# Recognition of an archaeal methyltransferase by a nanobody

The target was a SAM-dependent methyltransferase from Archaea, possibly a single domain of a larger protein. Its site consisted mainly of loops, including an extended stretch near the N-terminus, with contributions from neighbouring strands and helices.

Target sequence: MSYPQVPFVPTPLSVVRKMLELAELKPGEVLYDLGCGDGRIIIMAAKEFGARAVGIELRKDLVEQCIKEVKRQGLEDKITVIHGNFFDINVGEADVVTLYLLTSVNEKLKPKLEKELRSGARVVSHDFEVVGWKPLRVESIYDQWRSHKIYLYRVP

Starting nanobody sequence: QVQLVESGGGMVQPGGSLRLSCAASGFTFSDYIMHWVRRAPGKGPEWVSTINSYGSSTSYADSVEGRFTISRDNAKNTLYLQMNSLKPEDTALYYCAKADPLGGGYFKLYWGQGTQVTVSS

Modelled complex:
Amino acid sequence: MSYPQVPFVPTPLSVVRKMLELAELKPGEVLYDLGCGDGRIIIMAAKEFGARAVGIELRKDLVEQCIKEVKRQGLEDKITVIHGNFFDINVGEADVVTLYLLTSVNEKLKPKLEKELRSGARVVSHDFEVVGWKPLRVESIYDQWRSHKIYLYRVP
Amino acid sequence: QVQLVESGGGMVQPGGSLRLSCAASGFTFSDYIMHWVRRAPGKGPEWVSTINSYGSSTSYADSVEGRFTISRDNAKNTLYLQMNSLKPEDTALYYCAKADPLGGGYFKLYWGQGTQVTVSS
Repeated sequence: MSYPQVPFVPTPLSVVRKMLELAELKPGEVLYDLGCGDGRIIIMAAKEFGARAVGIELRKDLVEQCIKEVKRQGLEDKITVIHGNFFDINVGEADVVTLYLLTSVNEKLKPKLEKELRSGARVVSHDFEVVGWKPLRVESIYDQWRSHKIYLYRVP
Repeated sequence: QVQLVESGGGMVQPGGSLRLSCAASGFTFSDYIMHWVRRAPGKGPEWVSTINSYGSSTSYADSVEGRFTISRDNAKNTLYLQMNSLKPEDTALYYCAKADPLGGGYFKLYWGQGTQVTVSS
């Protein structure tokens, strides 16, 4: 019996929704998703939470796919997708930042977030801690094949 | 190329112990959280345990908590599962797995061929 190879597994919508609920994302607030992929988080933020959303993605093929889906859903007036490196893009307007990035990337990102985000902004990370920050909440969701951890932080 | 190679399975009587290993290559092992997942005959995959990138935080399924211990040696690129007080219901093919974040919408799941654990008298 060969091992199963699953090249792409969608992040469960239950996990995405929990991240946004823990952040207490409100209508009219601004969410940034750093490395937004195909846009699941920014689309849910706009469509279900009434937020404005910005997705930043380095891979051009994913940006094009994300823009196409945003258009298909009729959300172009609420969602901006930026092709770029999120290290180079100011995130200071965000009320909420969502992350699904390796621990080492979060460590490099930490001083940028501390400098740019205003007091009271929330950061929500899937699976990977921001080392040195104390989470307000840590939640676990088991979905099918593994647990997903969600870390909630607030910028002091 | 990402490779995950599980070993250490075998046949054991109830109450016995086994230690599984997972040799990892083709990626920076210390950047990743790692999982053990098992598949019993005729069933879908079941999550067993998770360990963070540097081994300081672990979690377990209720069915194995207190009996199984996940650990890692980042210098050797190896993940471990110490299984004690084994029960017939622990019989399964055991996989180590990693999930690569692909942004907020997807992850890519890698796992190996698995190592068989059979618990029977």

Numbering runs sequentially along each chain and follows no antibody scheme. All structures and binding outcomes were computed predictions, not measurements.

At the start, the binder's CDR3 lay along target P7 to T11 and reached target Y100 and F128, while its framework met the segment around target W145. Each candidate was made from the best design so far, called the template.

## F107Y

F107Y gave what was predicted to be a far better binder, and it became the template. Like phenylalanine, this CDR3 tyrosine made a backbone hydrogen bond with target V9 and rested against target V9, Y100 and H148, but it exchanged contact with target T11 for R146. Its hydroxyl probably suited that polar neighbour. Elsewhere, binder W47 gained a backbone bond with target Q144, binder T50 bonded to target S147, and binder W111 reached target V6.

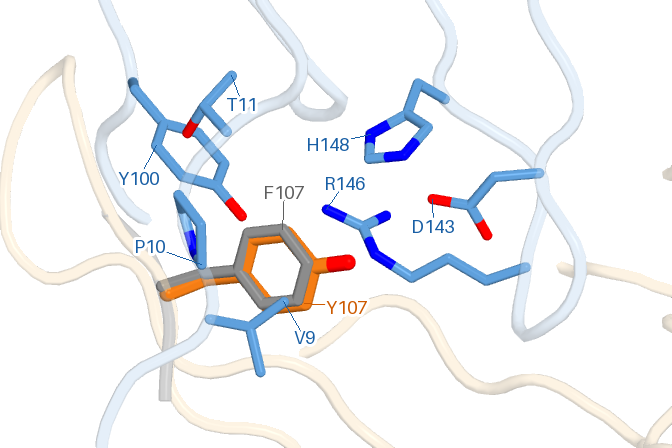
F107Y, with the old side chain in gray, the new in orange, and target residues including V9, Y100, R146 and H148 in blue. In every panel, a dashed line is a polar contact in that particular model; some don't hold up in repeat predictions, and the text doesn't count them.

## D31K

The binder was changed by D31K, and predicted binding was impaired. The CDR1 aspartate had touched target L102 and hydrogen-bonded to target S104. Lysine, whose side chain cannot accept a hydrogen bond, only grazed them, and binder S53 lost its bond to target T103. The template kept aspartate.

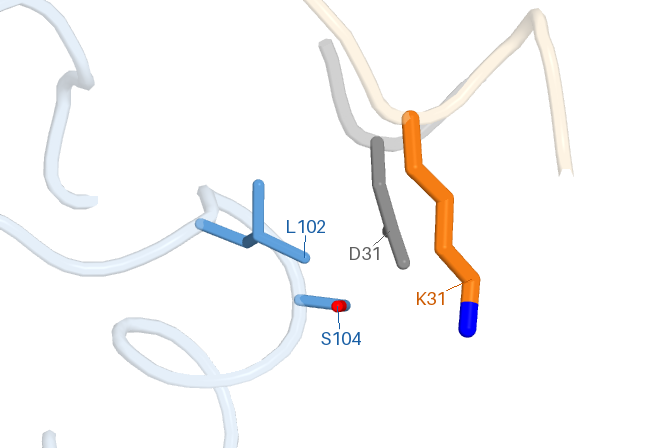
D31K beside target L102 and S104.

## H35E

With H35E in the binder, affinity was expected to fall. The CDR1 glutamate preserved histidine's contact with target R146, adding a salt bridge to it and a hydrogen bond to the target S147 backbone. However, binder T50 lost its bond to S147, and binder D31 left target L102. Those losses, or the cost of burying a charge, may have outweighed the gains. Histidine stayed.

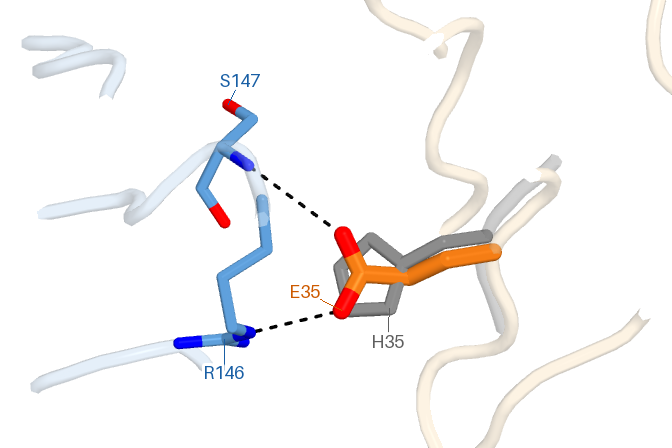
H35E beside target R146 and S147.

## Y54I and P101S

The changes Y54I and P101S were made together, and the computed outcome was a steep decline in binding. In CDR2, Y54 had contacted target T103 and V131 and bonded to target E107; in CDR3, P101 had nestled against target Y100, L102 and F128. The candidate could not be placed reliably on the target, so its contacts offered no explanation, and it was dropped.

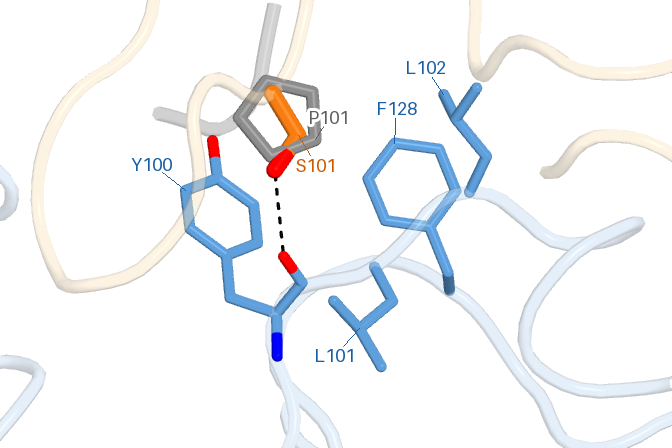
P101S with target Y100, L101, L102 and F128.

## D31K and G103R

Within the binder, D31K and G103R greatly decreased predicted affinity, and neither was kept. Lysine again forfeited the bond to target S104. In CDR3, arginine reached target G35, E57 and L58, where glycine had only skimmed the surface. Since D31K alone had cost less, the arginine probably added to the damage, perhaps by restricting the loop.

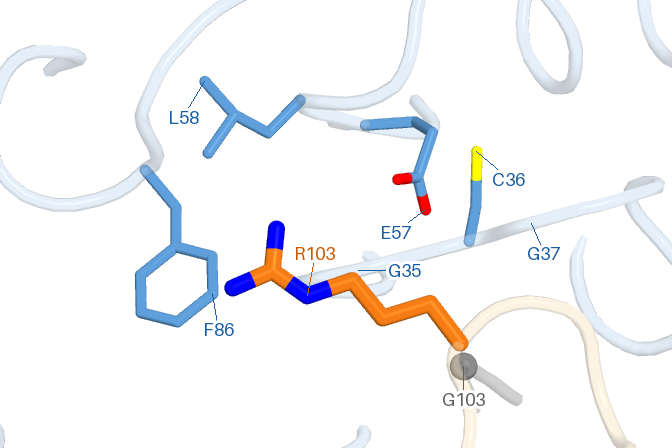
G103R with target G35, G37, E57, L58 and F86.

## P101A and Y107R

P101A with Y107R made a far worse binder in the prediction, and the template stood. The pair removed the proline ring from target Y100, L102 and F128 and the aromatic ring from beside target R146. Repulsion between the arginines was conceivable, but no dependable model of the complex emerged to support it.

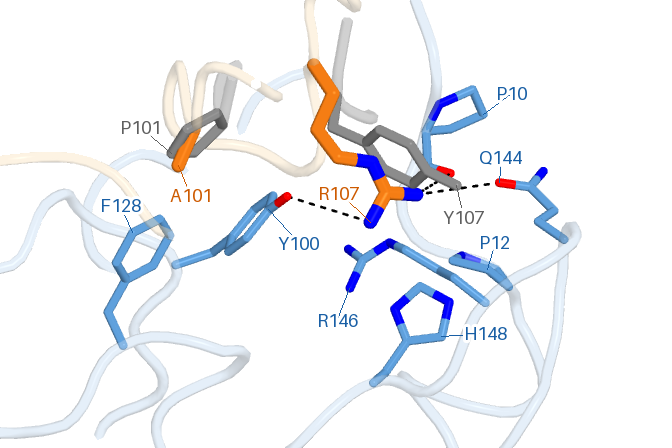
Y107R and P101A with target Y100, F128, R146 and H148.

## G105Q and Y107D

The binder received G105Q and Y107D, and weaker modelled binding followed. Binder Q105 retained glycine's backbone bonds to target T11 and added contact with target R40 and I41. Binder D107 hydrogen-bonded to target Y100 and formed a salt bridge with target R146, but gave up tyrosine's packing against target V9, R146 and H148. The binder's bonds to target Q144 and S147 also disappeared. The new polar contacts apparently did not compensate, and both changes were discarded.

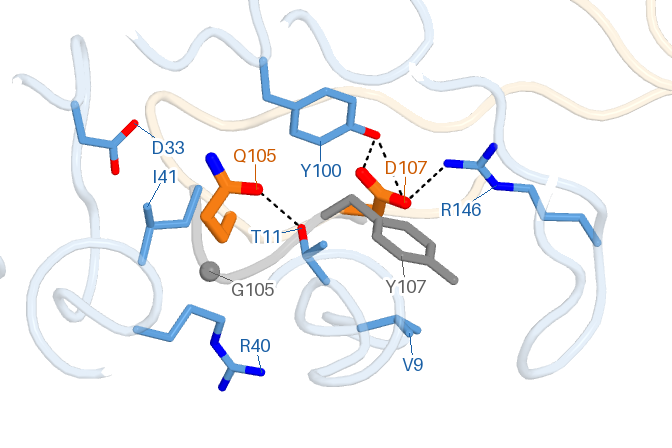
G105Q and Y107D with target V9, T11, R40, I41, Y100 and R146.

## Y107L and Y110L

For a binder carrying Y107L and Y110L, affinity was predicted to fall sharply. Binder Y110 had rested on target Q5, and binder Y107 among target V9, Y100, R146 and H148. Leucine lacks tyrosine's flat face and hydroxyl, but the bound arrangement was too uncertain to show which loss mattered. Both tyrosines stayed.

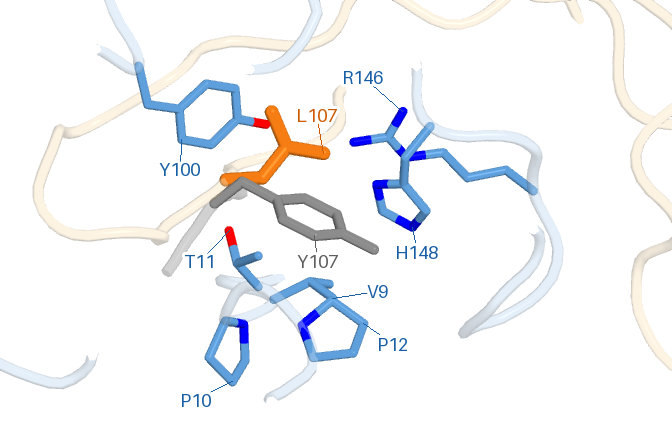
Y107L with target V9, Y100, R146 and H148.

## Y106G and K108E

Y106G and K108E were introduced, and the computed outcome was improved binding, making this candidate the template. Glycine surrendered tyrosine's packing against target F8, V9, P10 and D38, while its backbone bonded to target T11. Glutamate touched target P7, as lysine had. Binder G104 also gained a backbone bond to T11, and binder L109 met target V9. A more flexible CDR3 may have settled closer to the target, although neither change was tested alone.

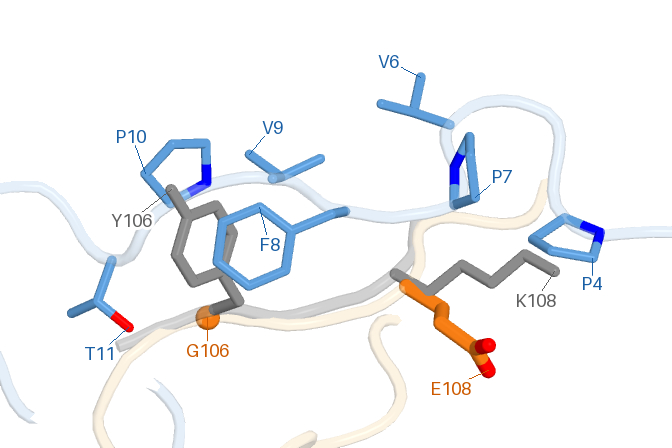
Y106G and K108E with target P7, F8, V9, P10 and T11.

## G103Q and Y107N

Within the binder, G103Q and Y107N lowered modelled affinity severely and were rejected. Glutamine reached target F86, beyond glycine's light contacts. Asparagine held the backbone bond with target V9 but, of tyrosine's packing partners, kept only target Y100. The binder's bonds to target Q144 and S147 were lost too, suggesting a shift extending beyond CDR3.

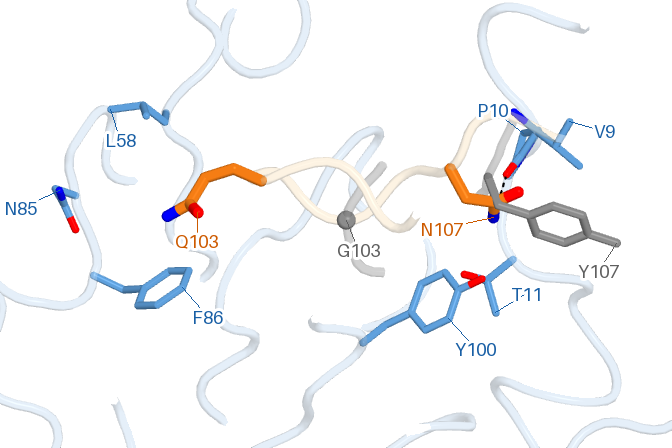
Y107N and G103Q with target V9, L58, F86 and Y100.

## N52S and P101R

The binder was altered by N52S and P101R, and predicted binding was greatly impaired. The shorter serine in CDR2 lost asparagine's hydrogen bond to target E129. Arginine found no stable partner, probably because a long, charged chain suited proline's hydrophobic seat poorly. Binder P45 also separated from target Q144 and W145. The template was unchanged.

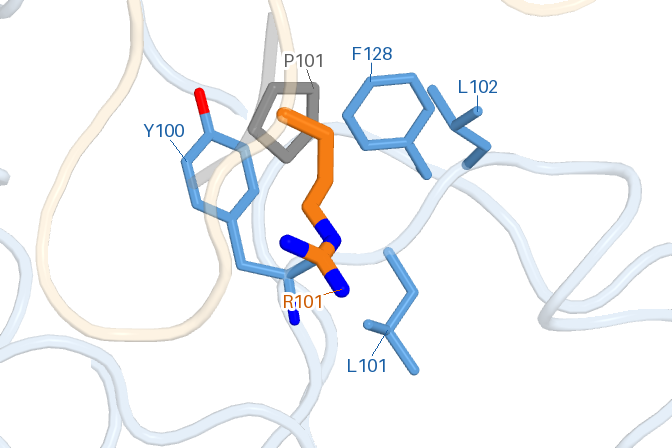
P101R with target Y100, L101, L102 and F128.

## Y107T

With Y107T alone, the binder's affinity was expected to drop steeply. Threonine maintained the backbone bond with target V9, and both touched and hydrogen-bonded to target Y100. It lost the packing against target V9, R146 and H148, along with the hydrogen bond that tyrosine made to R146 in this template. This isolated change pointed to the value of the ring's reach, and tyrosine was retained.

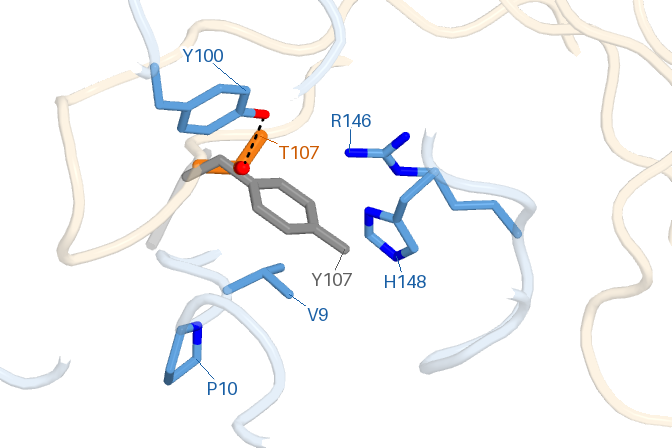
Y107T with target V9, P10, Y100, R146 and H148.

## G105D

The change G105D was made, and the outcome was a large decline in computed binding. Aspartate kept a backbone bond with target T11 and met target F8, G37 and D38, but glycine's bond to target R40 vanished. Its carboxylate lay near that of D38, making charge repulsion a likely cause. Glycine stayed.

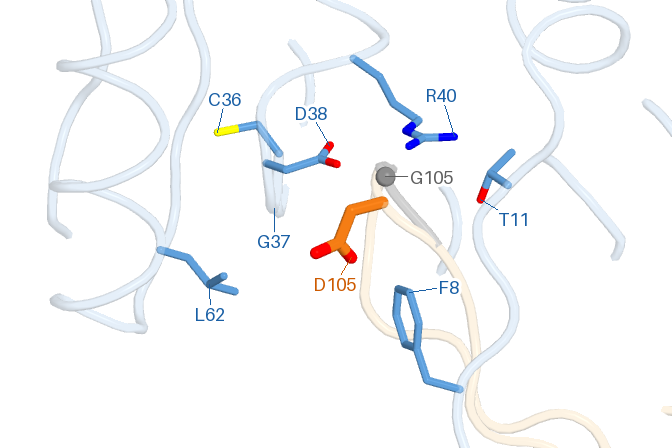
G105D with target F8, T11, G37, D38 and R40.

## H35Y

H35Y yielded a much poorer predicted binder and was set aside. Tyrosine lay against target R146, as histidine had, and added a hydrogen bond to it, while binder L109 lost contact with target V9. These small differences did not explain so large an effect. As with glutamate here, an extra bond to R146 brought no net benefit.

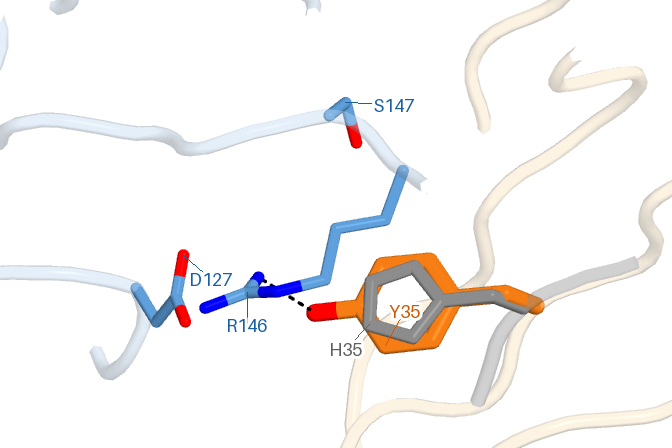
H35Y with target D127, R146 and S147.

## G106Q and Y107T

The binder was changed by G106Q and Y107T, and much weaker modelled binding followed. Glutamine merely brushed the surface and lacked glycine's backbone bond to target T11, while threonine again missed target R146 and H148. Y107T had been very costly alone, so glutamine's share remained unclear. Neither was carried forward.

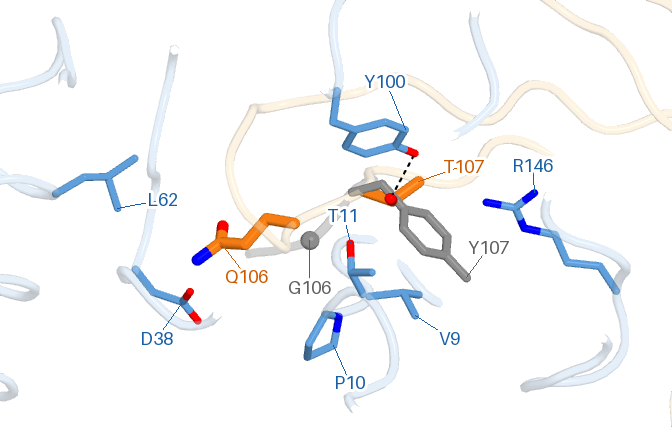
Y107T and G106Q with target V9, T11, D38, Y100 and R146.

## A99V and P101V

With A99V and P101V in place, affinity was predicted to fall a long way, and the template stood. Despite its greater size, binder V99 made less contact with target R146 than alanine had. Binder V101 kept target Y100 and F128 but lost target L102, and the binder's bonds to target Q144 and S147 disappeared. Shape therefore seemed to matter as well as hydrophobicity, though the two changes could not be separated.

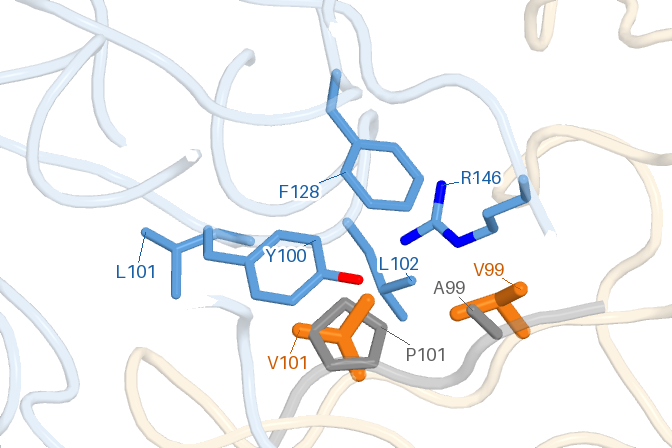
P101V and A99V with target Y100, L102, F128 and R146.

## The final design

The best design carried F107Y, Y106G and K108E. It was predicted to bind far better than the starting nanobody, and its interface was modelled with confidence.

Final sequence: QVQLVESGGGMVQPGGSLRLSCAASGFTFSDYIMHWVRRAPGKGPEWVSTINSYGSSTSYADSVEGRFTISRDNAKNTLYLQMNSLKPEDTALYYCAKADPLGGGGYELYWGQGTQVTVSS

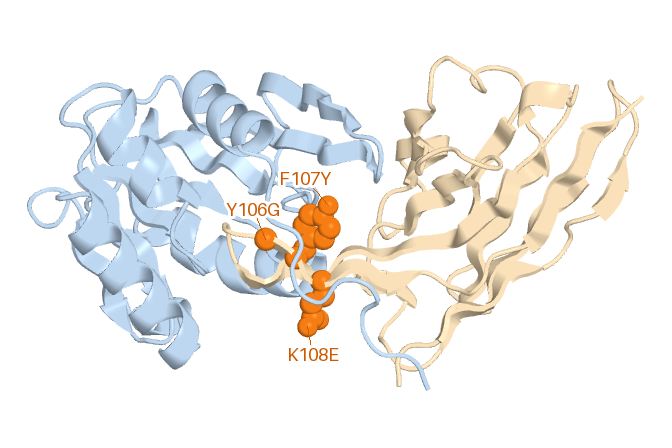
The final complex, with the target in pale blue, the binder in pale orange, and the changes F107Y, Y106G and K108E as orange spheres.

## What the target wanted from a binder

The predictions favored a CDR3 that bonded through its backbone to target V6, V9, T11 and G35, anchored by tyrosine at binder position 107. That ring spanned target V9, Y100, R146 and H148, and every candidate with a nonaromatic replacement fared worse. Glycines at binder positions 103 to 106 suited the loop, although the evidence for G106 was shared with E108. Binder P101 appeared to suit the hydrophobic patch of target Y100, L102 and F128, but was only ever replaced alongside another change.

Outside CDR3, the predictions favored aspartate at binder position 31, bonding to target S104, and histidine at 35, against target R146. Binder P45, W47 and T50 held the target segment from Q144 to S147, and poorer candidates often loosened that grip. The features to avoid were an acidic residue at binder position 105 near target D38, probably long side chains at binder positions 101 and 103, and new polar bonds gained at the expense of existing packing.